Client: The target is the probable chemoreceptor glutamine deamidase CheD, from Bacteria, and the binder is an 83-residue minibinder.
Target sequence: MNDILVVNIADMKASNSGNRLITYALGSCIGVAVFDPVAGAGGLLHYMLPDSKLDERKASENPFMFADTGITSMLRKLEKCGCEIRRLTIKAAGGSNIMDPNGTFSIGKKNYLALKRILWRYNLILRGEDVGGSLSRNMTLNLAEMSVSVRYSGVKEEVWL
Starting binder sequence: SLRKQWLKDNDDDLSDEEKDEKFLRLLIKAVKSLQKMLRKTLKEAKDDPGASEERKHEYKSFANEIIGLIRYFTMAIVKVLNQ

Backbone model:
Amino acid sequence: MNDILVVNIADMKASNSGNRLITYALGSCIGVAVFDPVAGAGGLLHYMLPDSKLDERKASENPFMFADTGITSMLRKLEKCGCEIRRLTIKAAGGSNIMDPNGTFSIGKKNYLALKRILWRYNLILRGEDVGGSLSRNMTLNLAEMSVSVRYSGVKEEVWL
Amino acid sequence: SLRKQWLKDNDDDLSDEEKDEKFLRLLIKAVKSLQKMLRKTLKEAKDDPGASEERKHEYKSFANEIIGLIRYFTMAIVKVLNQ
């Protein structure tokens, strides 16, 4: 039975042992699940802000806070684990307006746009997503099954991406 | 920067000084709203001692996101005041 690895906000974990990775309460944050089914490895990232230029000191201390530095660092780690970028499946969830319901600063939307721009630079596309809306989500990457699911906070039913 | 992006999204008749004043008011309002949301979240967590492990993770993660956004908007306020 494989252990569950919890990915906290502004954090990333990777596994090649069929672990289940879960991240909780994605508000305006984005969860990015990435896996290489040939290598049998993947990772889950929970980033909060779209661009490291918003706080370069914090990005230096913790690259996983930001989309650009977080995704780049995750991809580099997965390559060291034997993943190949061209084989990656990538799925994302979060980016809701729960933290900014009036849309004044649109942090969730900016986080989603930053993800799409960064993936485009790597010639990658999302193969599944559950982004936007007004609710928070929990996201699970099951590396034994190579599956990704989302569950809205306080709801029992899962949605597979 | 957040200020630069906001100015691009808000192309109205206001002078630069008036735009900065409006931006500052919106940042302060956002910080106040987030502080209220944080207090509510922490109270709900405290009032739910029987919460499942999953629910405890949800409270913690949600609170930490609020704290992170408060820090981010506060930095934006300081930058406006120091320009």
The structures are computed models, and whether each mutation strengthens, weakens or preserves binding was also judged by computation, not by measurement. The first variant is S1G/L69E. Binder S1, in the N-terminal loop, only grazes target L54, while binder L69, in helix 3, rests against target M99. I'm curious whether S1G/L69E leaves the target bound more firmly than the starting design does.

Consultant: No, far less firmly, by prediction. The model gives no reliable placement for either new residue, so there are no new contacts to interpret. A likely factor is the negative charge that L69E brings to a spot where leucine met a nonpolar methionine, though the pair doesn't isolate it. The starting design remains the current lead.

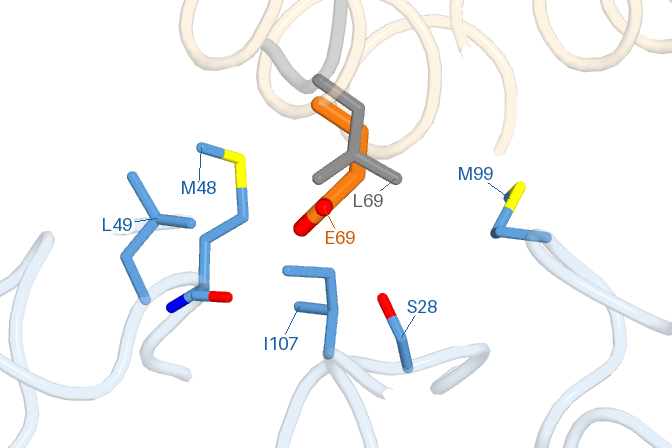
Close-up of L69E laid onto the earlier design's pose, with the old side chain gray, the new one orange and target residues S28, M48, L49, M99 and I107 blue. Only one of the repeated predictions is pictured each time, with dashes for its possible hydrogen bonds; the description keeps to bonds found in a majority of the models.

Client: Next is L7M/L69Y. Binder L7, in the loop after helix 1, has no steady contact with the target, and L69 still sits on target M99. Would this pair likely compromise the binder's hold?

Consultant: Unlikely; the hold is predicted to tighten. Y69 now reaches target S28, C29, M48, M99 and I107, and its side chain hydrogen-bonds to the backbone of M48. M7 still finds no steady partner. Elsewhere, binder L26 and A30 lose their contact with target F105, and E58 loses Y24. Tyrosine's larger aromatic ring and its hydroxyl probably account for the gain, although L7M was not tested apart. L7M/L69Y becomes the current lead.

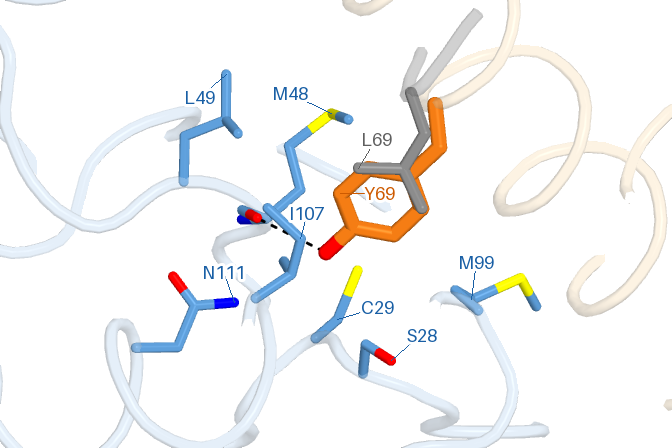
Close-up of L69Y with target residues S28, C29, M48, L49, M99, I107 and N111.

Client: On that lead, take R55K/H57N, both in helix 3. Binder R55 grazes target S153, and H57 lies against target V6 and Y24. What would you expect if this variant were tested against the target?

Consultant: Expect roughly unchanged binding. K55 makes the same slight contact with S153, and N57 keeps Y24 but gives up V6. R55K preserves the positive charge, and the contact with V6 seems to contribute little. The current lead stays.

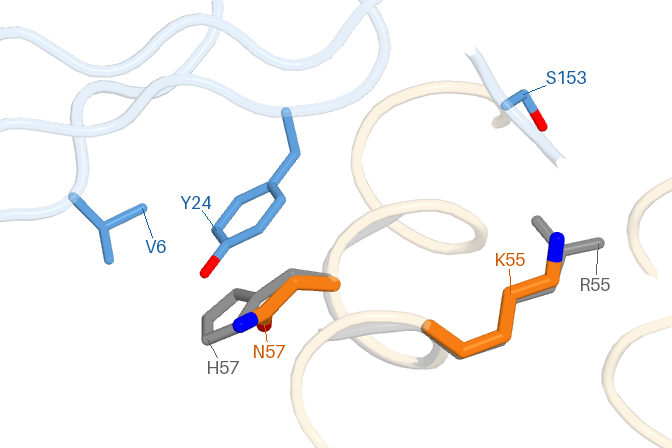
Close-up of R55K and H57N with target residues V6, Y24 and S153.

Client: Then A30S/E65L. Binder A30, in helix 2, has a marginal contact with target F105. Binder E65, in helix 3, touches target I9, G27, C29 and M99, and its side chain hydrogen-bonds to the backbone of G27, S28 and C29. Would this be a step backward?

Consultant: Yes, the prediction is much worse binding. S30 touches F105 as faintly as alanine did. L65 keeps I9, C29 and M99 and adds A25, but all the hydrogen bonds to the target's backbone are gone. Leucine's side chain cannot form them, which is the likeliest reason, even though binder E58 regains Y24. The current lead is unchanged.

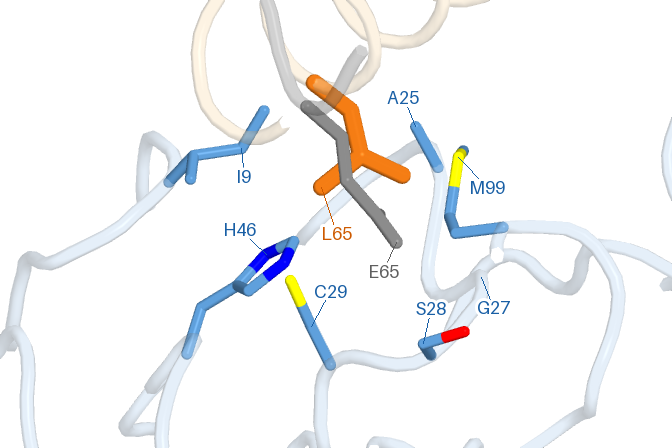
Close-up of E65L with target residues I9, A25, G27, S28, C29, H46 and M99.

Client: What about L26F/Y72V? Binder L26, in helix 2, meets target T104, and binder Y72, in helix 3, meets target L49. Would this variant be a stronger or a weaker candidate?

Consultant: Much weaker, by prediction. F26 keeps T104 and adds F105, while V72 hardly reaches L49. Binder F62 also loses its contact with target S136. The smaller side chain at 72 may contribute, but the contacts can't divide the blame between the two mutations. The lead stands.

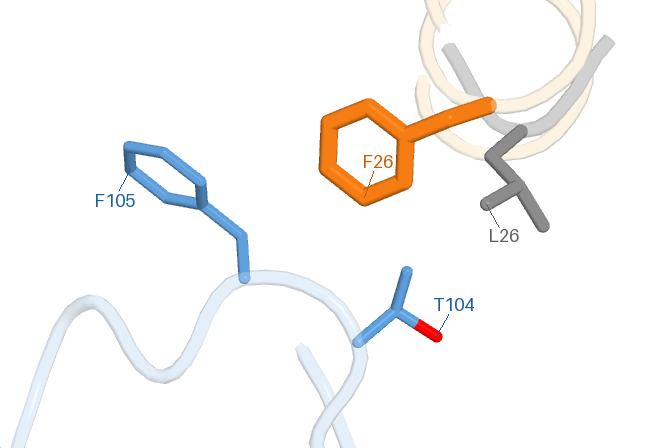
Close-up of L26F with target residues T104 and F105.

Client: Now E65M/Y69R, both in helix 3. E65 makes those hydrogen bonds to the backbone of target G27, S28 and C29, and Y69 covers S28, C29, M48, M99 and I107 while hydrogen-bonding to the backbone of M48. Does this variant bind more firmly than the current lead?

Consultant: No, far less firmly, according to the prediction. M65 touches A25, G27 and M99 without any hydrogen bond. R69 hydrogen-bonds to S28 and still meets M99 and I107, but loses C29 and M48. Binder F62 and I66 both lose M99. The missing backbone hydrogen bonds at both positions are a plausible cause, with neither mutation isolated. The lead is kept.

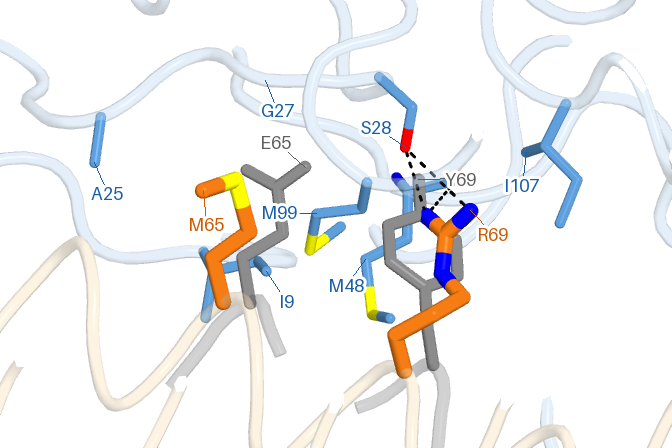
Close-up of E65M and Y69R with target residues I9, A25, G27, S28, M48, M99 and I107.

Client: Consider L26F/Y72F. The old contacts are again L26 on target T104 and Y72 on target L49, but position 72 now keeps an aromatic ring. Would this likely compromise the hold?

Consultant: Yes, and severely, by prediction. Yet the contacts look fuller: F26 touches T104 and F105, F72 touches L49 and L54, and binder Y69 gains L49. So contacts alone don't explain the result. This variant and L26F/Y72V share both L26F and the loss of tyrosine's hydroxyl at 72, so either could be responsible. No change of lead.

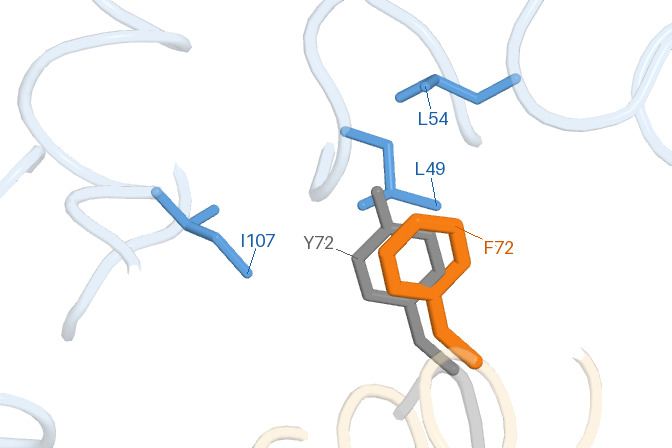
Close-up of Y72F with target residues L49, L54 and I107.

Client: Next, L34F/E58R. Binder L34, in helix 2, rests on target M99. Binder E58, in helix 3, hydrogen-bonds to target N138 and forms a salt bridge with target R151. What would you expect from this one?

Consultant: Expect much weaker binding. F34 keeps M99 and adds P101. R58 loses both N138 and the salt bridge, turning instead to S136 through a hydrogen bond and to S153. Binder F62 loses S136. Putting a positive charge where a negative one paired with R151 is the probable problem, although L34F came along with it. The current lead remains.

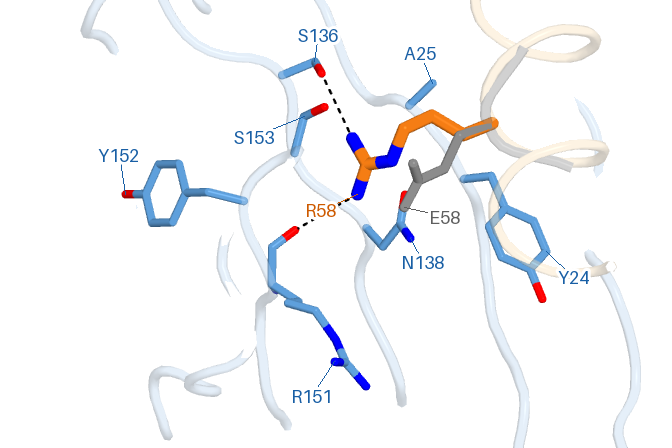
Close-up of E58R with target residues Y24, A25, S136, N138, R151, Y152 and S153.

Client: Then R25K/R71E. Binder R25, in helix 2, and R71, in helix 3, both lack a steady target contact. Would this be a step backward?

Consultant: No, more like standing still, by prediction. K25 still touches nothing steadily, while E71 forms a salt bridge with target K58, and binder Y72 gains target L54. An exposed salt bridge can add little, because both charges give up water to form it; that may be why the new contact brings no predicted gain. The lead stays.

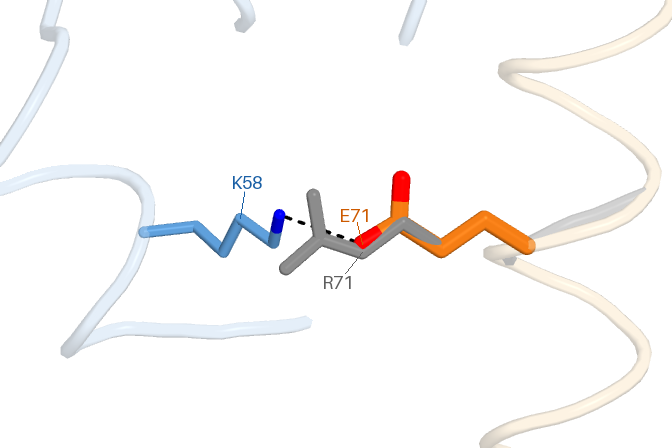
Close-up of R71E with target residue K58.

Client: Take Y69I/F73L, in helix 3. Y69 has its broad contacts and its hydrogen bond to the backbone of target M48, and binder F73 touches target F105 and I107. Stronger or weaker?

Consultant: Weaker, it's predicted. I69 keeps only M99, and L73 keeps F105 but not I107. Binder F62 also loses S136. There are small compensations: A30 gains F105, E58 gains Y24, and E65 adds a hydrogen bond to S28. Both replacements lack an aromatic ring, and the smaller contact surface probably costs affinity, but the shares can't be separated. The lead holds.

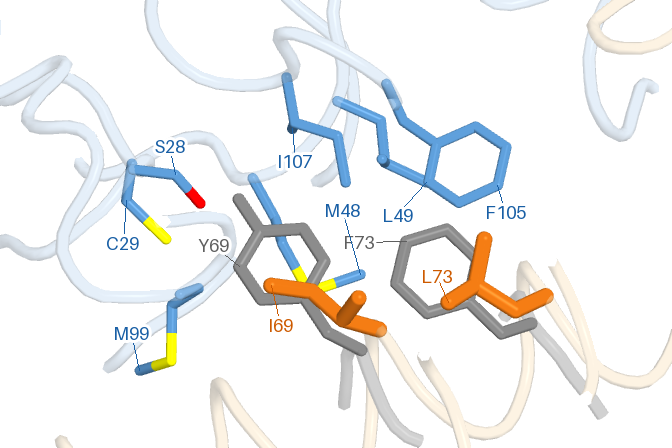
Close-up of Y69I and F73L with target residues S28, C29, M48, L49, M99, F105 and I107.

Client: And M37A/R55Q? Binder M37, in helix 2, lightly touches target I98 and M99, and R55, in helix 3, grazes target S153. Is the target held more firmly?

Consultant: Just as firmly, the prediction says. Neither A37 nor Q55 has a steady contact. The lost contacts were slight to begin with, so they probably contributed little. The current lead is unchanged.

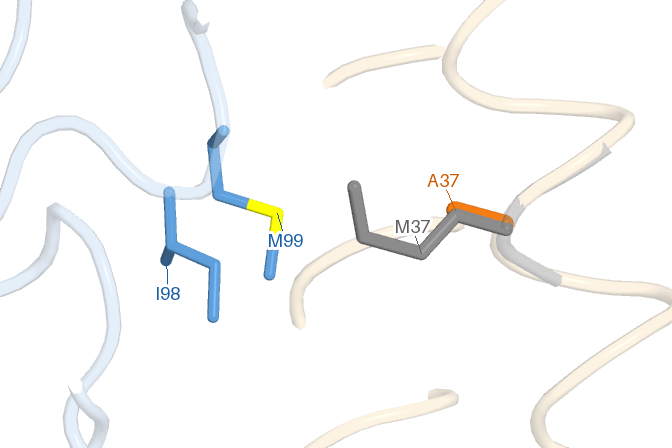
Close-up of M37A with target residues I98 and M99.

Client: Next is E58N/F73H, in helix 3. E58 has its hydrogen bond to target N138 and its salt bridge with target R151, and F73 touches target F105 and I107. Would this compromise the hold?

Consultant: Yes, likely, according to the prediction. N58 keeps the hydrogen bond to N138 but, having no charge, loses the salt bridge. H73 keeps F105 and drops I107, and binder E54 loses Y24. The lost charge pair and the more polar ring at 73 may each contribute. The lead remains.

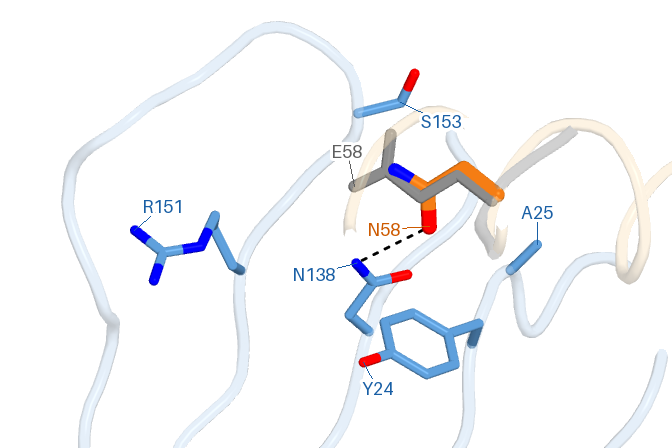
Close-up of E58N with target residues Y24, A25, N138, R151 and S153.

Client: Now E65R/F73W. E65 hydrogen-bonds to the backbone of target G27, S28 and C29, and F73 rests on target F105 and I107. What would you expect?

Consultant: Expect much weaker binding. The model doesn't place either new side chain reliably, so their contacts can't be read. Reversing the charge at 65, where glutamate made its hydrogen bonds, is a reasonable suspect, but this pair alone can't clear F73W. The lead is retained.

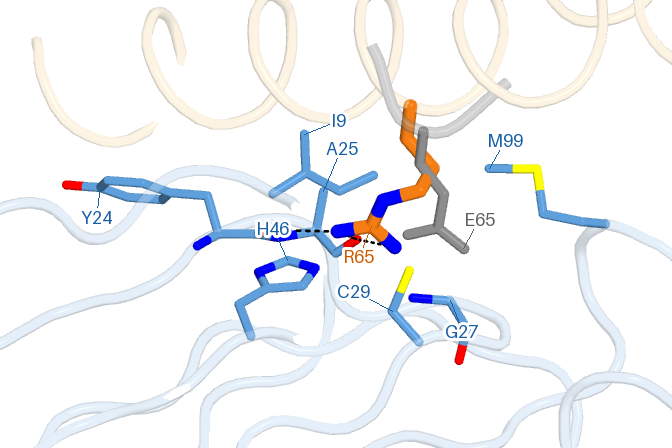
Close-up of E65R with target residues I9, Y24, A25, G27, C29, H46 and M99.

Client: What of L34N/M37F, in helix 2? L34 lies on target M99, and M37 lightly touches target I98 and M99. A step backward?

Consultant: Yes, binding is predicted to worsen. N34 stays on M99 and its side chain hydrogen-bonds to that residue's backbone, while F37 settles on I98. Binder A30 gains P101, and Y69 adds a hydrogen bond to the backbone of C29. These gains evidently don't pay. Swapping nonpolar leucine for a polar amide may be the cost, though M37F isn't ruled out. The lead stays put.

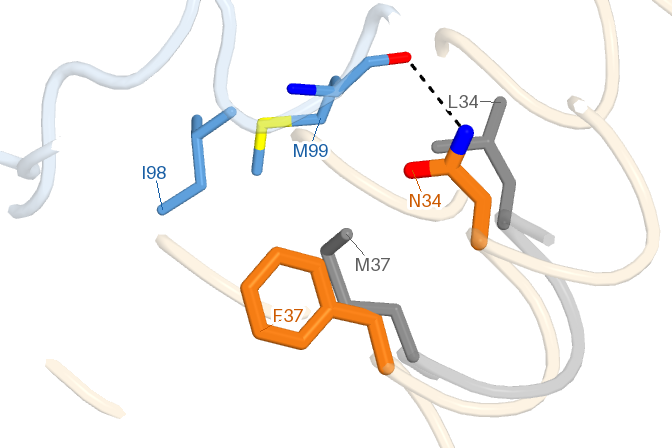
Close-up of L34N and M37F with target residues I98 and M99.

Client: Then F23H/K29R, also in helix 2. F23 rests on target F105, and K29 grazes target N102. Stronger or weaker?

Consultant: Neither; it's predicted to be equivalent. H23 makes only slight contact with F105, and R29 grazes N102 as before. Binder L26 and A30 pick up F105, and Y69 gains a hydrogen bond to N111, while binder D9 loses its salt bridge with K110. The gains and losses may simply offset each other. The lead is unchanged.

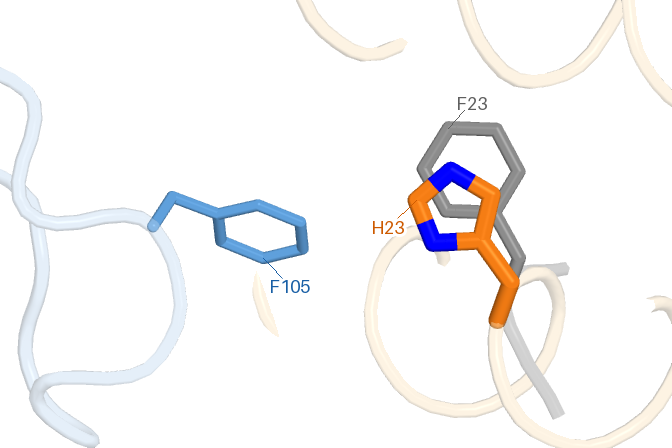
Close-up of F23H with target residue F105.

Client: How about L26G/K29E? L26 touches target T104, and K29 grazes target N102. Does this hold the target more firmly?

Consultant: No more and no less firmly, by prediction. G26 has only a faint contact with F105, E29 still grazes N102, and binder M37 gains I98. The leucine side chain at 26 therefore seems to contribute little in this lead, which stays.

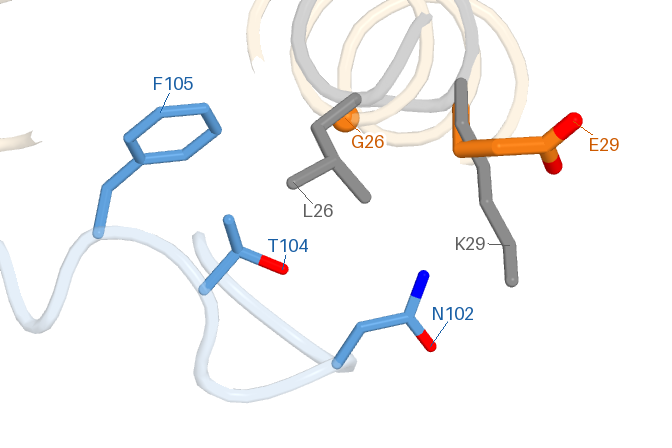
Close-up of L26G and K29E with target residues N102, T104 and F105.

Client: Next, K29Q/F73W. K29 grazes target N102, and F73 touches target F105 and I107. Would this compromise the hold?

Consultant: Unlikely; the hold is predicted to stay the same. Q29 has no steady contact, and W73 keeps both F105 and I107. Binder Y69 gains a hydrogen bond to N111, and Y72 gains L54. Tryptophan is also a large aromatic, which probably explains why it can stand in for phenylalanine. The lead carries on.

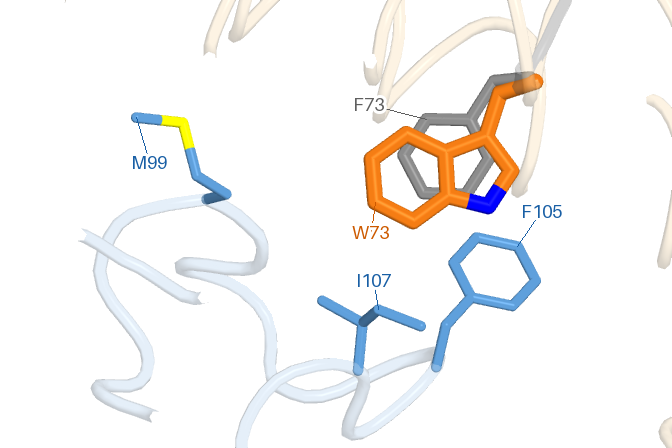
Close-up of F73W with target residues M99, F105 and I107.

Client: Now Q5F/A30L. Binder Q5, in helix 1, contacts and hydrogen-bonds to target K110, and A30, in helix 2, makes marginal contact with target F105. What would you expect?

Consultant: Expect stronger binding, by prediction. F5 touches P50, D51, L54 and K110, and L30 reaches D100 and F105. Binder L2 gains L54, and W6 gains L49 and P50. The price is D9's salt bridge with K110 and F73's contact with F105. More nonpolar surface at both positions is the probable reason, with the credit undivided. Q5F/A30L becomes the current lead.

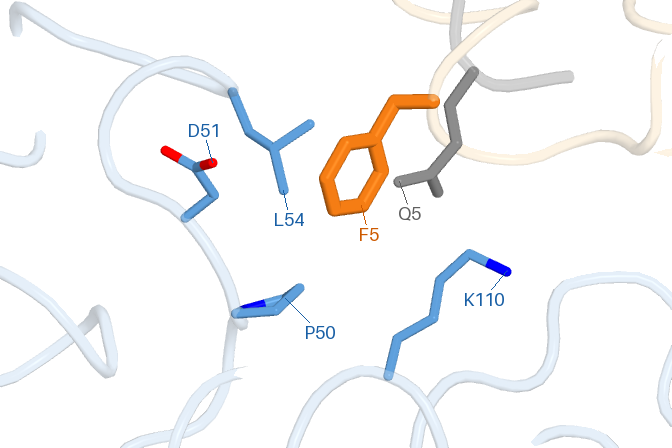
Close-up of Q5F with target residues P50, D51, L54 and K110.

Client: Where does that leave the design, and what does this target want from a binder?

Consultant: This last lead is the best overall, predicted to bind far better than the start. It carries Q5F, L7M, A30L and L69Y.
Final binder sequence: SLRKFWMKDNDDDLSDEEKDEKFLRLLIKLVKSLQKMLRKTLKEAKDDPGASEERKHEYKSFANEIIGYIRYFTMAIVKVLNQ

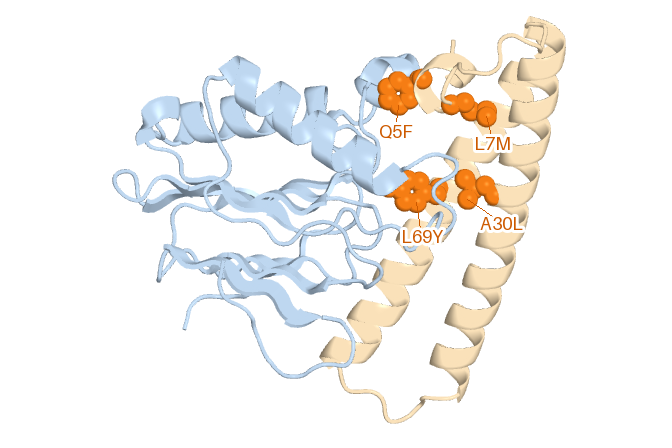
The whole final complex, with the target pale blue, the binder pale orange and the side chains that differ from the start shown as orange spheres.

Consultant: The predictions favor a helix 3 that combines precise polar contacts with aromatic ones. Keep glutamate at 65, where it hydrogen-bonds to the backbone of target G27, S28 and C29: leucine, methionine and arginine all came in much weaker variants, each with a partner mutation. Keep glutamate at 58 to pair with target R151, since arginine and asparagine both appeared in losing pairs. Tyrosine is the best choice seen at 69, ahead of leucine, isoleucine, arginine and glutamate. At 73, phenylalanine or tryptophan looks suitable, while leucine and histidine are doubtful.

Client: And the other helices?

Consultant: Nonpolar side chains look favored at 5, facing target P50 and L54, and at 30, facing target F105, though these two were tested together. Leucine at 34 is the safe choice on target M99. Avoid L26F combined with changes to Y72; which of them does the harm is unresolved. Positions 23, 25, 29, 37, 55, 57 and 71 tolerated at least one substitution each, so they offer room for other needs. Above all, count contacts with caution: several variants gained them and were still predicted to bind worse.